User: The target is the toxin RelE3 from Bacteroidota.

Target sequence: MTIEFDKSFAKSLDKIKNKSLYAKIEKLILELEKSDSIQDLASIKKLTGFKSYYRIRIGEYRIGLEKINENTFRFLIVAHRKDIYKLFP

Starting nanobody, numbered sequentially: QVQLVESGGGVVQPGRSLRLSCAASGFVFALRDMGWYRQAPGKQRELVARISFRDGTTNYADSVKGRFTISRDNSKNTMYLQMNSLKPEDTAVYYCAARFIGADDDGYDHWGQGTQVTVSS

This is the structural model for those sequences.
């Protein structure tokens, strides 16, 4: 599976300043790159009302992502659970 | 398993050029600030150049500005150092290093084994 990173994801990640979160995100991405299906990830949800937007839960944080095709997802933003619904979609 | 493997070192005459490569695996290269460090015998390891993952902003040690160029290719998980106009004082073991964003200034988590560069007349 191919994971792409939008510039907005890099910007939002840089603001958080949380080493534990960075490590969890890296582990997640490495696991996804080895996986054949995003459905193997129990913490992922498709957003109701959108065809291609998904959200991943990591502790108190959420990653917003877009399905580009069956084998490619683009990470768009990471934010605290309190803030994600204001920022994503 | 994290690996950083430097290559391209060697022995060259002053004024010549070398290009170092750092091949990375076992981590997400695209989300890492990357750097080149060097250590001459009997000296402390020093920064040579670094490059940000966010916008590609580069920083250089004063001793190498205008002569060395750092670059990265995220599609190949590889960082490069083009070293032009080499001088005897550039003789050192050159290391590549990676750190996650938002880490402290000394937050490089991963280091390569190093490649020797020797500049001698």
């Amino acid at each position: 599976m191919t994971i792409e990173f939008d510039k907005s994801f890099a910007k939002s990640l840089d603001k958080i300043k949380n080493k534990s979160l960075y490590a969890k995100i890296e582990k997640l991405i490495l696991e996804l790159e080895k996986s054949d299906s995003i459905q193997d990830l129990a913490s992922i949800k498709k957003l109701t009302g959108f065809k291609s937007y998904y959200r991943i839960r990591i502790g108190e944080y959420r990653i917003g992502l877009e399905k580009i095709n069956e084998n490619t997802f683009r990470f768009l933003i990471v934010a605290h659970r309190k803030d994600i619904y204001k920022l994503f979609p | 398993q994290v690996q950083l493997v430097e290559s391209g070192g060697g022995v060259v005459q002053p004024g010549r050029s070398l290009r170092l490569s750092c091949a990375a695996s076992g981590f997400v290269f695209a989300l890492r600030d990357m750097g080149w460090y060097r250590q001459a015998p009997g000296k402390q390891r020093e920064l040579v150049a670094r490059i940000s993952f966010r916008d590609g902003t580069t920083n250089y040690a004063d001793s190498v500005k205008g002569r060395f160029t750092i670059s990265r290719d995220n599609s190949k998980n590889t960082m490069y150092l083009q070293m032009n106009s080499l001088k005897p004082e550039d003789t050192a073991v050159y290391y590549c290093a990676a750190r996650f964003i938002g880490a402290d200034d000394d937050g490089y988590d991963h280091w390569g084994q190093g490649t020797q560069v020797t500049v001698s007349s």

Expert: All structures and outcomes here come from computation, and none is measured by experiment.

User: What does Arg32→Asn do in the binder's CDR1?

Expert: Arg32 forms a salt bridge with target Glu26. The mutant ranks worse than the start, which remains the running best. No reliable binding pose is predicted for it, probably because asparagine has neither the charge nor the reach to keep that bridge.

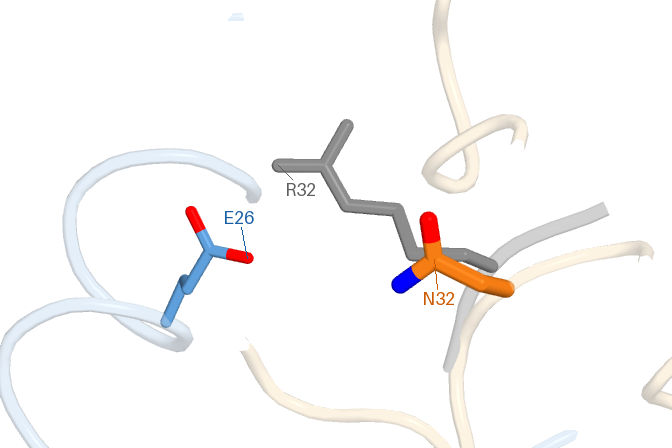
Arg32→Asn beside target Glu26, with the old side chain in gray, the new one in orange and the target residue in blue. Each close-up shows one of several predicted models, with close polar atoms joined by dashes; some don't hold up in repeat predictions, and the text doesn't count them.

User: And Val28→Tyr, in the same loop?

Expert: Val28 nestles among target Phe5, Glu26, Ile29 and Leu30, and its backbone hydrogen-bonds to Glu26. The mutation is computed to be unfavorable, and the binder's placement becomes uncertain. A large aromatic ring may not fit where the compact valine sits.

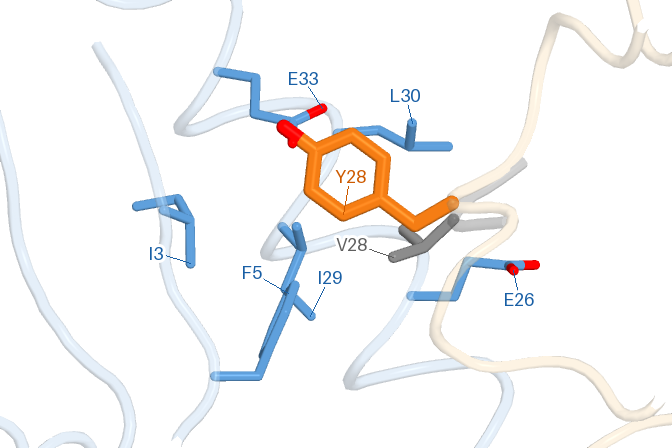
Val28→Tyr laid onto the earlier pose, with target Ile3, Phe5, Glu26, Ile29, Leu30 and Glu33.

User: What about Val28→Thr?

Expert: Valine offers that largely hydrophobic patch a pair of methyl groups, and threonine swaps one for a hydroxyl. This mutant underperforms the start in silico, with no dependable pose. Since the shape hardly changes, the likely cost is burying a polar group against nonpolar side chains.

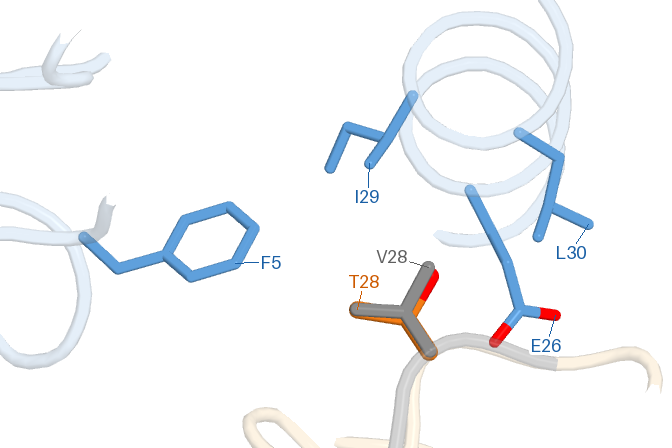
Val28→Thr overlaid on the earlier pose, among target Phe5, Glu26, Ile29 and Leu30.

User: How does Val28→Ile compare?

Expert: It adds one carbon to the valine lying against the same patch. It ranks worse than the start, and the complex cannot be modelled with confidence. Taken with tyrosine and threonine, this suggests a site sensitive to both size and polarity, so Val28 stays.

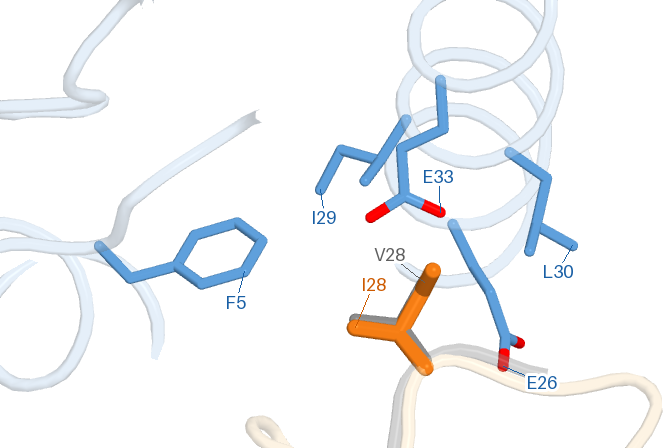
Val28→Ile with target Phe5, Glu26, Ile29, Leu30 and Glu33.

User: What happens with Gly102→Ala in CDR3?

Expert: Gly102 only grazes target Asp14, Lys17 and Tyr22. Relative to the start, alanine is computed to be unfavorable and yields no trustworthy pose. Such faint contacts do not explain the result, though the loop may need a backbone shape that glycine adopts more easily.

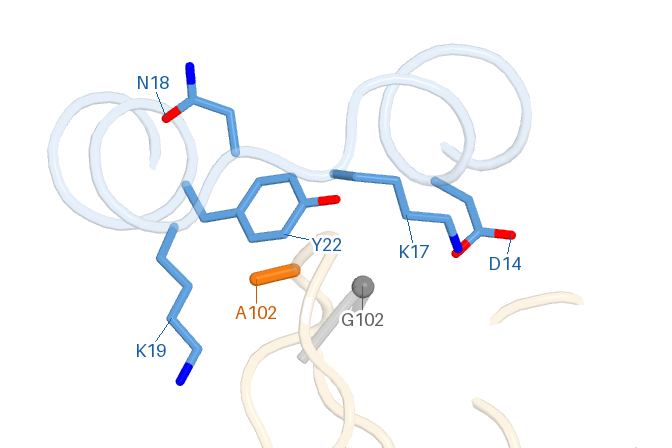
Gly102→Ala placed on the earlier pose, near target Asp14, Lys17, Asn18, Lys19 and Tyr22.

User: And Gly26→Ser in CDR1?

Expert: The binder's Gly26 sits at the rim, just brushing target Leu30. The mutant ranks worse than the start, and its position on the target is unresolved. There is little direct contact to lose, so any cause is probably indirect, perhaps a change in the turn leading to Val28.

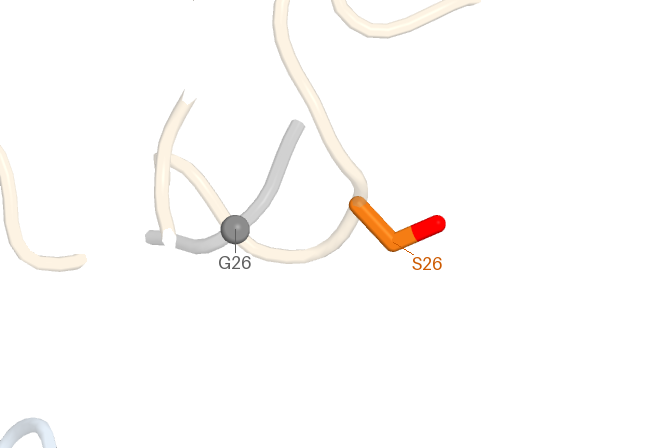
Gly26→Ser laid onto the earlier pose, with no target residue close enough to be drawn.

User: What does Arg32→Gly do?

Expert: It removes the CDR1 side chain that pairs with target Glu26. In silico the mutant underperforms the start, and no convincing pose emerges. Glycine may loosen the loop, but the simplest reading of both glycine and asparagine here is that the salt bridge matters.

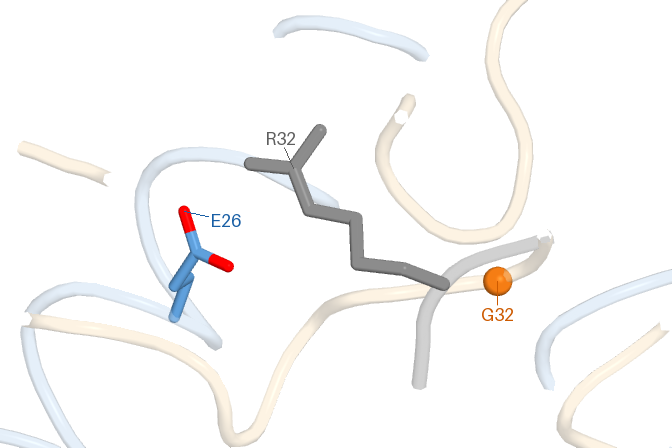
Arg32→Gly superimposed on the earlier pose, beside target Glu26.

User: How about Phe100→Pro in CDR3?

Expert: Phe100 rests against target Tyr22. The mutant ranks better than the start and becomes the running best. Pro100 makes no consistent contact with the target in this model, so contacts do not account for the gain. Proline restricts the backbone and may hold CDR3 in a more suitable shape.

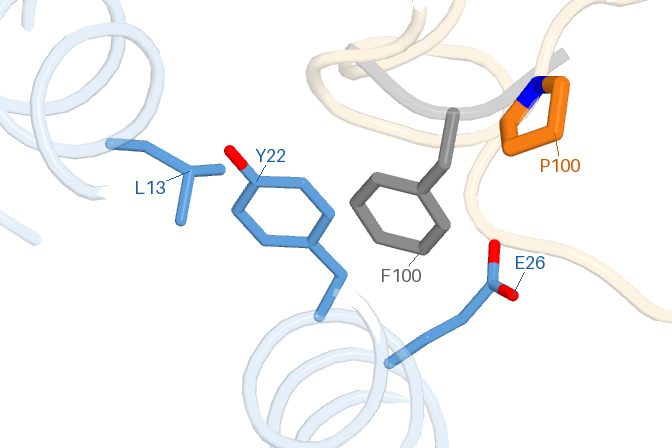
Phe100→Pro with target Leu13, Tyr22 and Glu26.

User: On that background, what does Arg54→Val do in CDR2?

Expert: Arg54 lies against target Ala10 and Asp14 and forms a salt bridge with Asp14. The mutation is computed to be favorable and joins Pro100 in the running best. Val54 gives up the bridge and touches target Lys11 and Asp14, while binder Ile101 gains contact with Asp14. A short, neutral side chain may fit this helix face better, and it avoids placing a positive charge near Lys11.

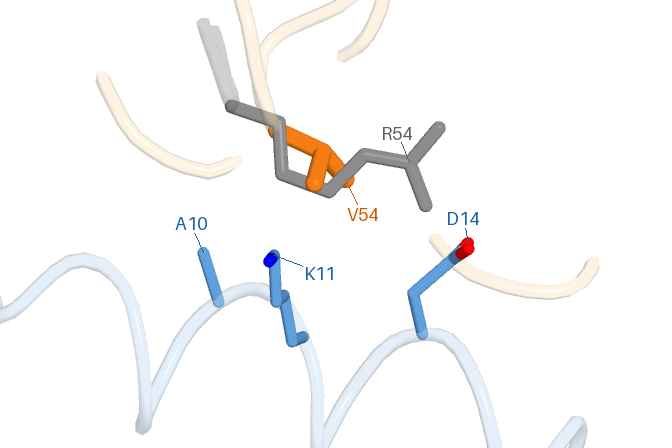
Arg54→Val next to target Ala10, Lys11 and Asp14.

User: What about Ile101→Pro in CDR3?

Expert: Ile101 now contacts target Leu13, Asp14 and Tyr22. The mutant outperforms the running best in silico by a wide margin and takes its place. Pro101 keeps Leu13 and Tyr22 but loses Asp14, and binder Leu31 now reaches Leu13 too. Consecutive prolines plausibly stiffen CDR3 and let it settle with CDR1 around this hydrophobic spot.

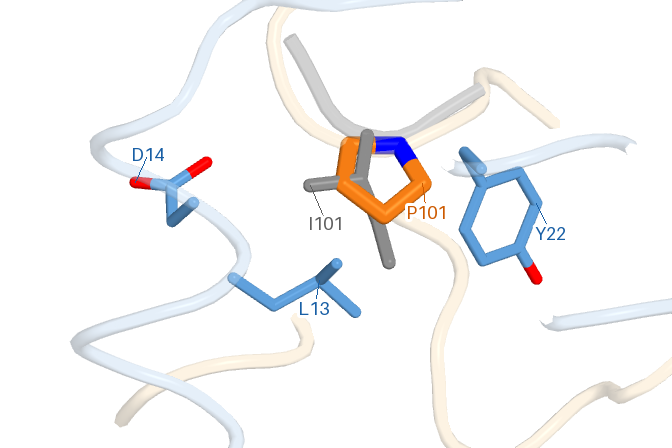
Ile101→Pro with target Leu13, Asp14 and Tyr22.

User: And Pro101→Lys at that same position?

Expert: Pro101 sits against target Leu13 and Tyr22. Lysine ranks far worse, so the running best keeps proline. Lys101 touches Tyr22 and forms a salt bridge with target Asp14, but no longer meets Leu13. The new charge pair apparently cannot make up for the lost hydrophobic contact and backbone restraint.

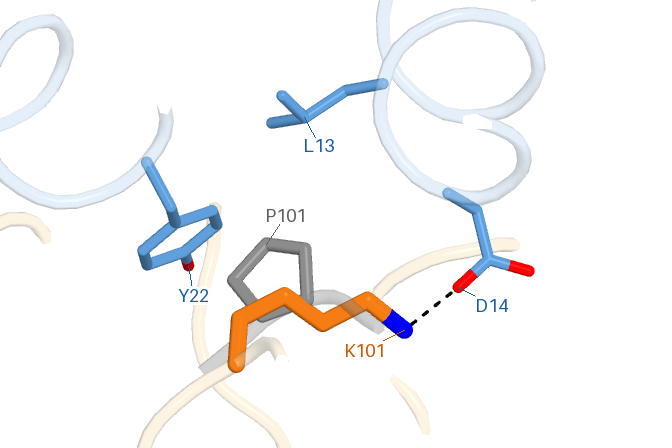
Pro101→Lys beside target Leu13, Asp14 and Tyr22.

User: What does Phe27→Lys do in CDR1?

Expert: Phe27 makes only glancing contact with target Glu26 and Leu30. The mutation is computed to be strongly unfavorable against the running best and is not kept. Lys27 meets target Glu33 and makes a backbone hydrogen bond to it. Meanwhile binder Val28 loses target Phe5 and its hydrogen bond to Glu26, and binder Leu31 loses target Leu13. Phenylalanine may therefore support the loop shape that positions its neighbors.

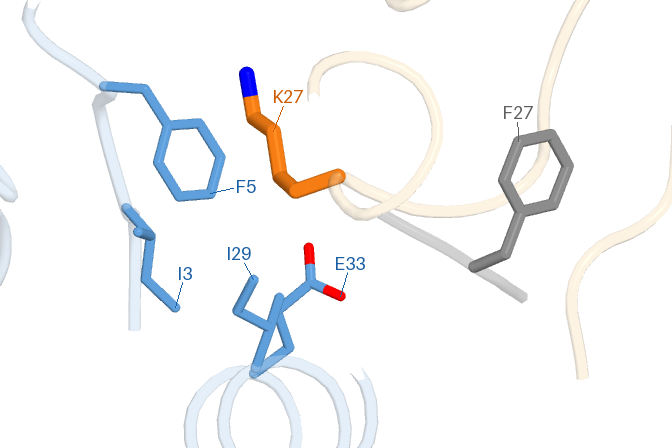
Phe27→Lys, with the old binder laid onto the new pose, near target Ile3, Phe5, Ile29 and Glu33.

User: How does Pro100→Met fare in CDR3?

Expert: In the running best, Pro100 now leans on target Tyr22. Methionine ranks worse, and proline stays. Met100 touches target Lys19 and Tyr22, and binder Leu31 and Arg32 make new contacts with Tyr22, but Pro101 comes away from target Leu13. As with phenylalanine here, a larger side chain seems to be worth less than proline's hold on the backbone.

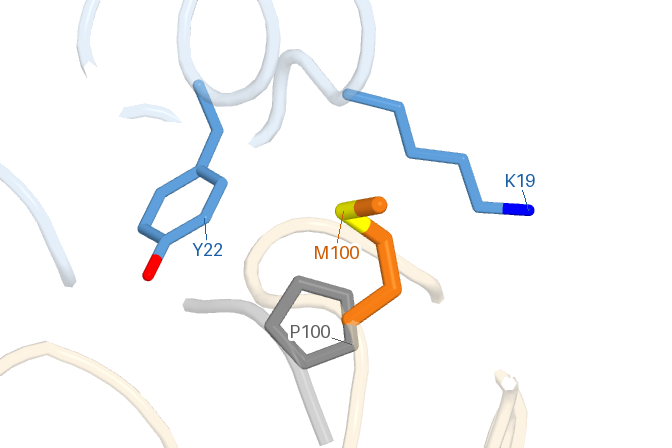
Pro100→Met with target Lys19 and Tyr22.

User: What about Gly102→Glu, further along CDR3?

Expert: Gly102 lightly touches target Asp14 and Lys17. This mutant greatly underperforms the running best in silico and is set aside. Glu102 rests on Lys17, and binder Leu31 and Arg32 gain hydrogen bonds to target Tyr22. However, Leu31 and Pro101 both lose target Leu13, and binder Phe53 loses Asp14. Together with alanine, this suggests that even a small side chain here disturbs how the loops sit.

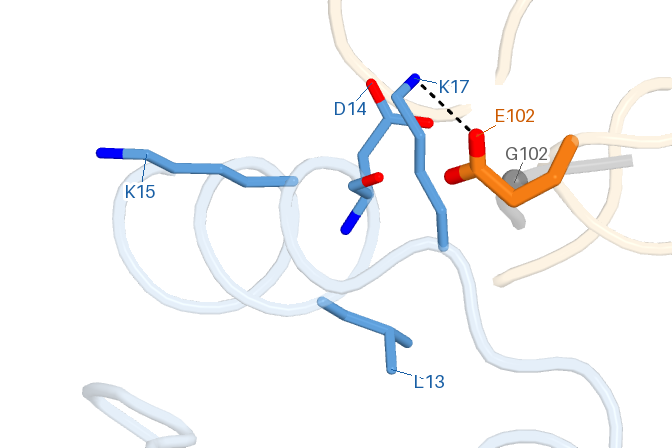
Gly102→Glu near target Leu13, Asp14, Lys15 and Lys17.

User: And Leu31→Met in CDR1?

Expert: Leu31 is tucked among target Phe5, Phe9, Leu13 and Tyr22. The mutant ranks far worse, leaving the running best unchanged. Met31 keeps Leu13 but shifts from the aromatic rings to target Ile25 and Glu26, while binder Pro101 gains a backbone hydrogen bond to Tyr22. Both residues are hydrophobic, so leucine's branched shape is probably what suits this pocket.

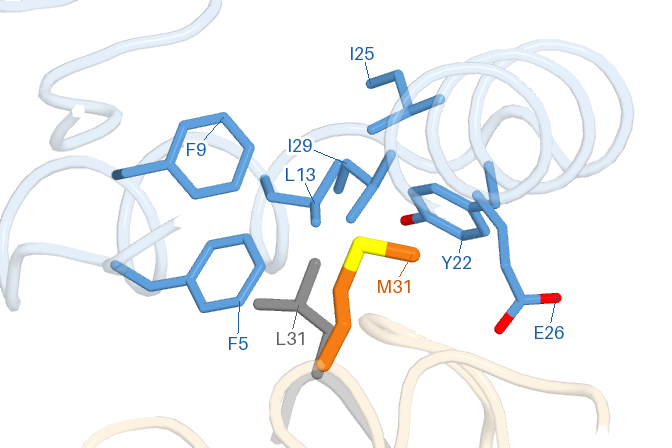
Leu31→Met among target Phe5, Phe9, Leu13, Tyr22, Ile25, Glu26 and Ile29.

User: What does Pro101→Asp do?

Expert: It replaces the CDR3 ring lying on target Leu13 and Tyr22. Against the running best, the mutation is computed to be highly unfavorable, and no credible pose is found. Like lysine, aspartate frees the backbone and brings charge to a hydrophobic spot, and it may also be repelled by target Asp14.

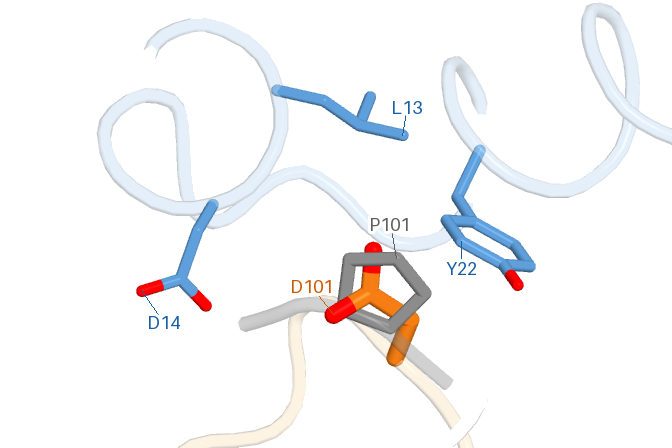
Pro101→Asp with target Leu13, Asp14 and Tyr22.

User: Which design is best overall?

Expert: The one combining Arg54→Val, Phe100→Pro and Ile101→Pro ranks far better than the start, and its interface is predicted with confidence.

Its sequence: QVQLVESGGGVVQPGRSLRLSCAASGFVFALRDMGWYRQAPGKQRELVARISFVDGTTNYADSVKGRFTISRDNSKNTMYLQMNSLKPEDTAVYYCAARPPGADDDGYDHWGQGTQVTVSS

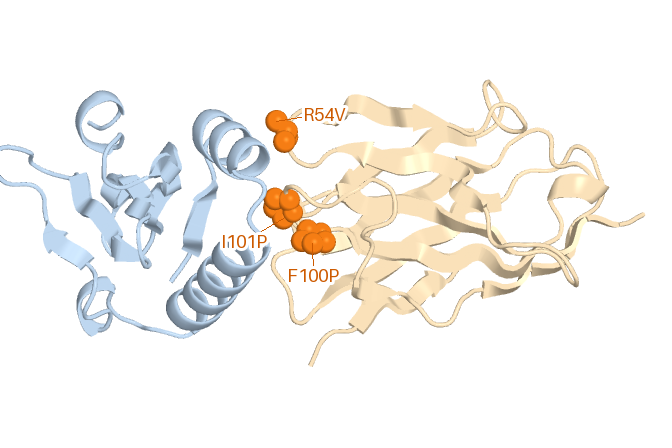
The whole final complex, with the target in pale blue, the binder in pale orange and the side chains that differ from the start as orange spheres.

User: What does this target want from a binder?

Expert: The predictions favor closely fitting hydrophobic side chains in CDR1: Val28 against target Phe5, Ile29 and Leu30, and Leu31 among target Phe5, Phe9, Leu13 and Tyr22. Binder Ala30 also covers Phe5, while target Glu26 is held by a salt bridge from Arg32 and a hydrogen bond from the Val28 backbone.

In CDR2, Phe53 lies on target Ala10 and Asp14, and compact valine is preferred to arginine at position 54. In CDR3, the predictions favor prolines at 100 and 101, which together cover target Tyr22 and Leu13. Binder Gly26, Phe27 and Gly102 seem worth keeping despite their light contact, probably for loop shape.

They disfavor extra bulk or polarity at binder position 28, methionine at 31, loss of arginine at 32 and either charge at 101. New polar contacts are a poor trade in these models when they come at the expense of packing against target Phe5 or Leu13.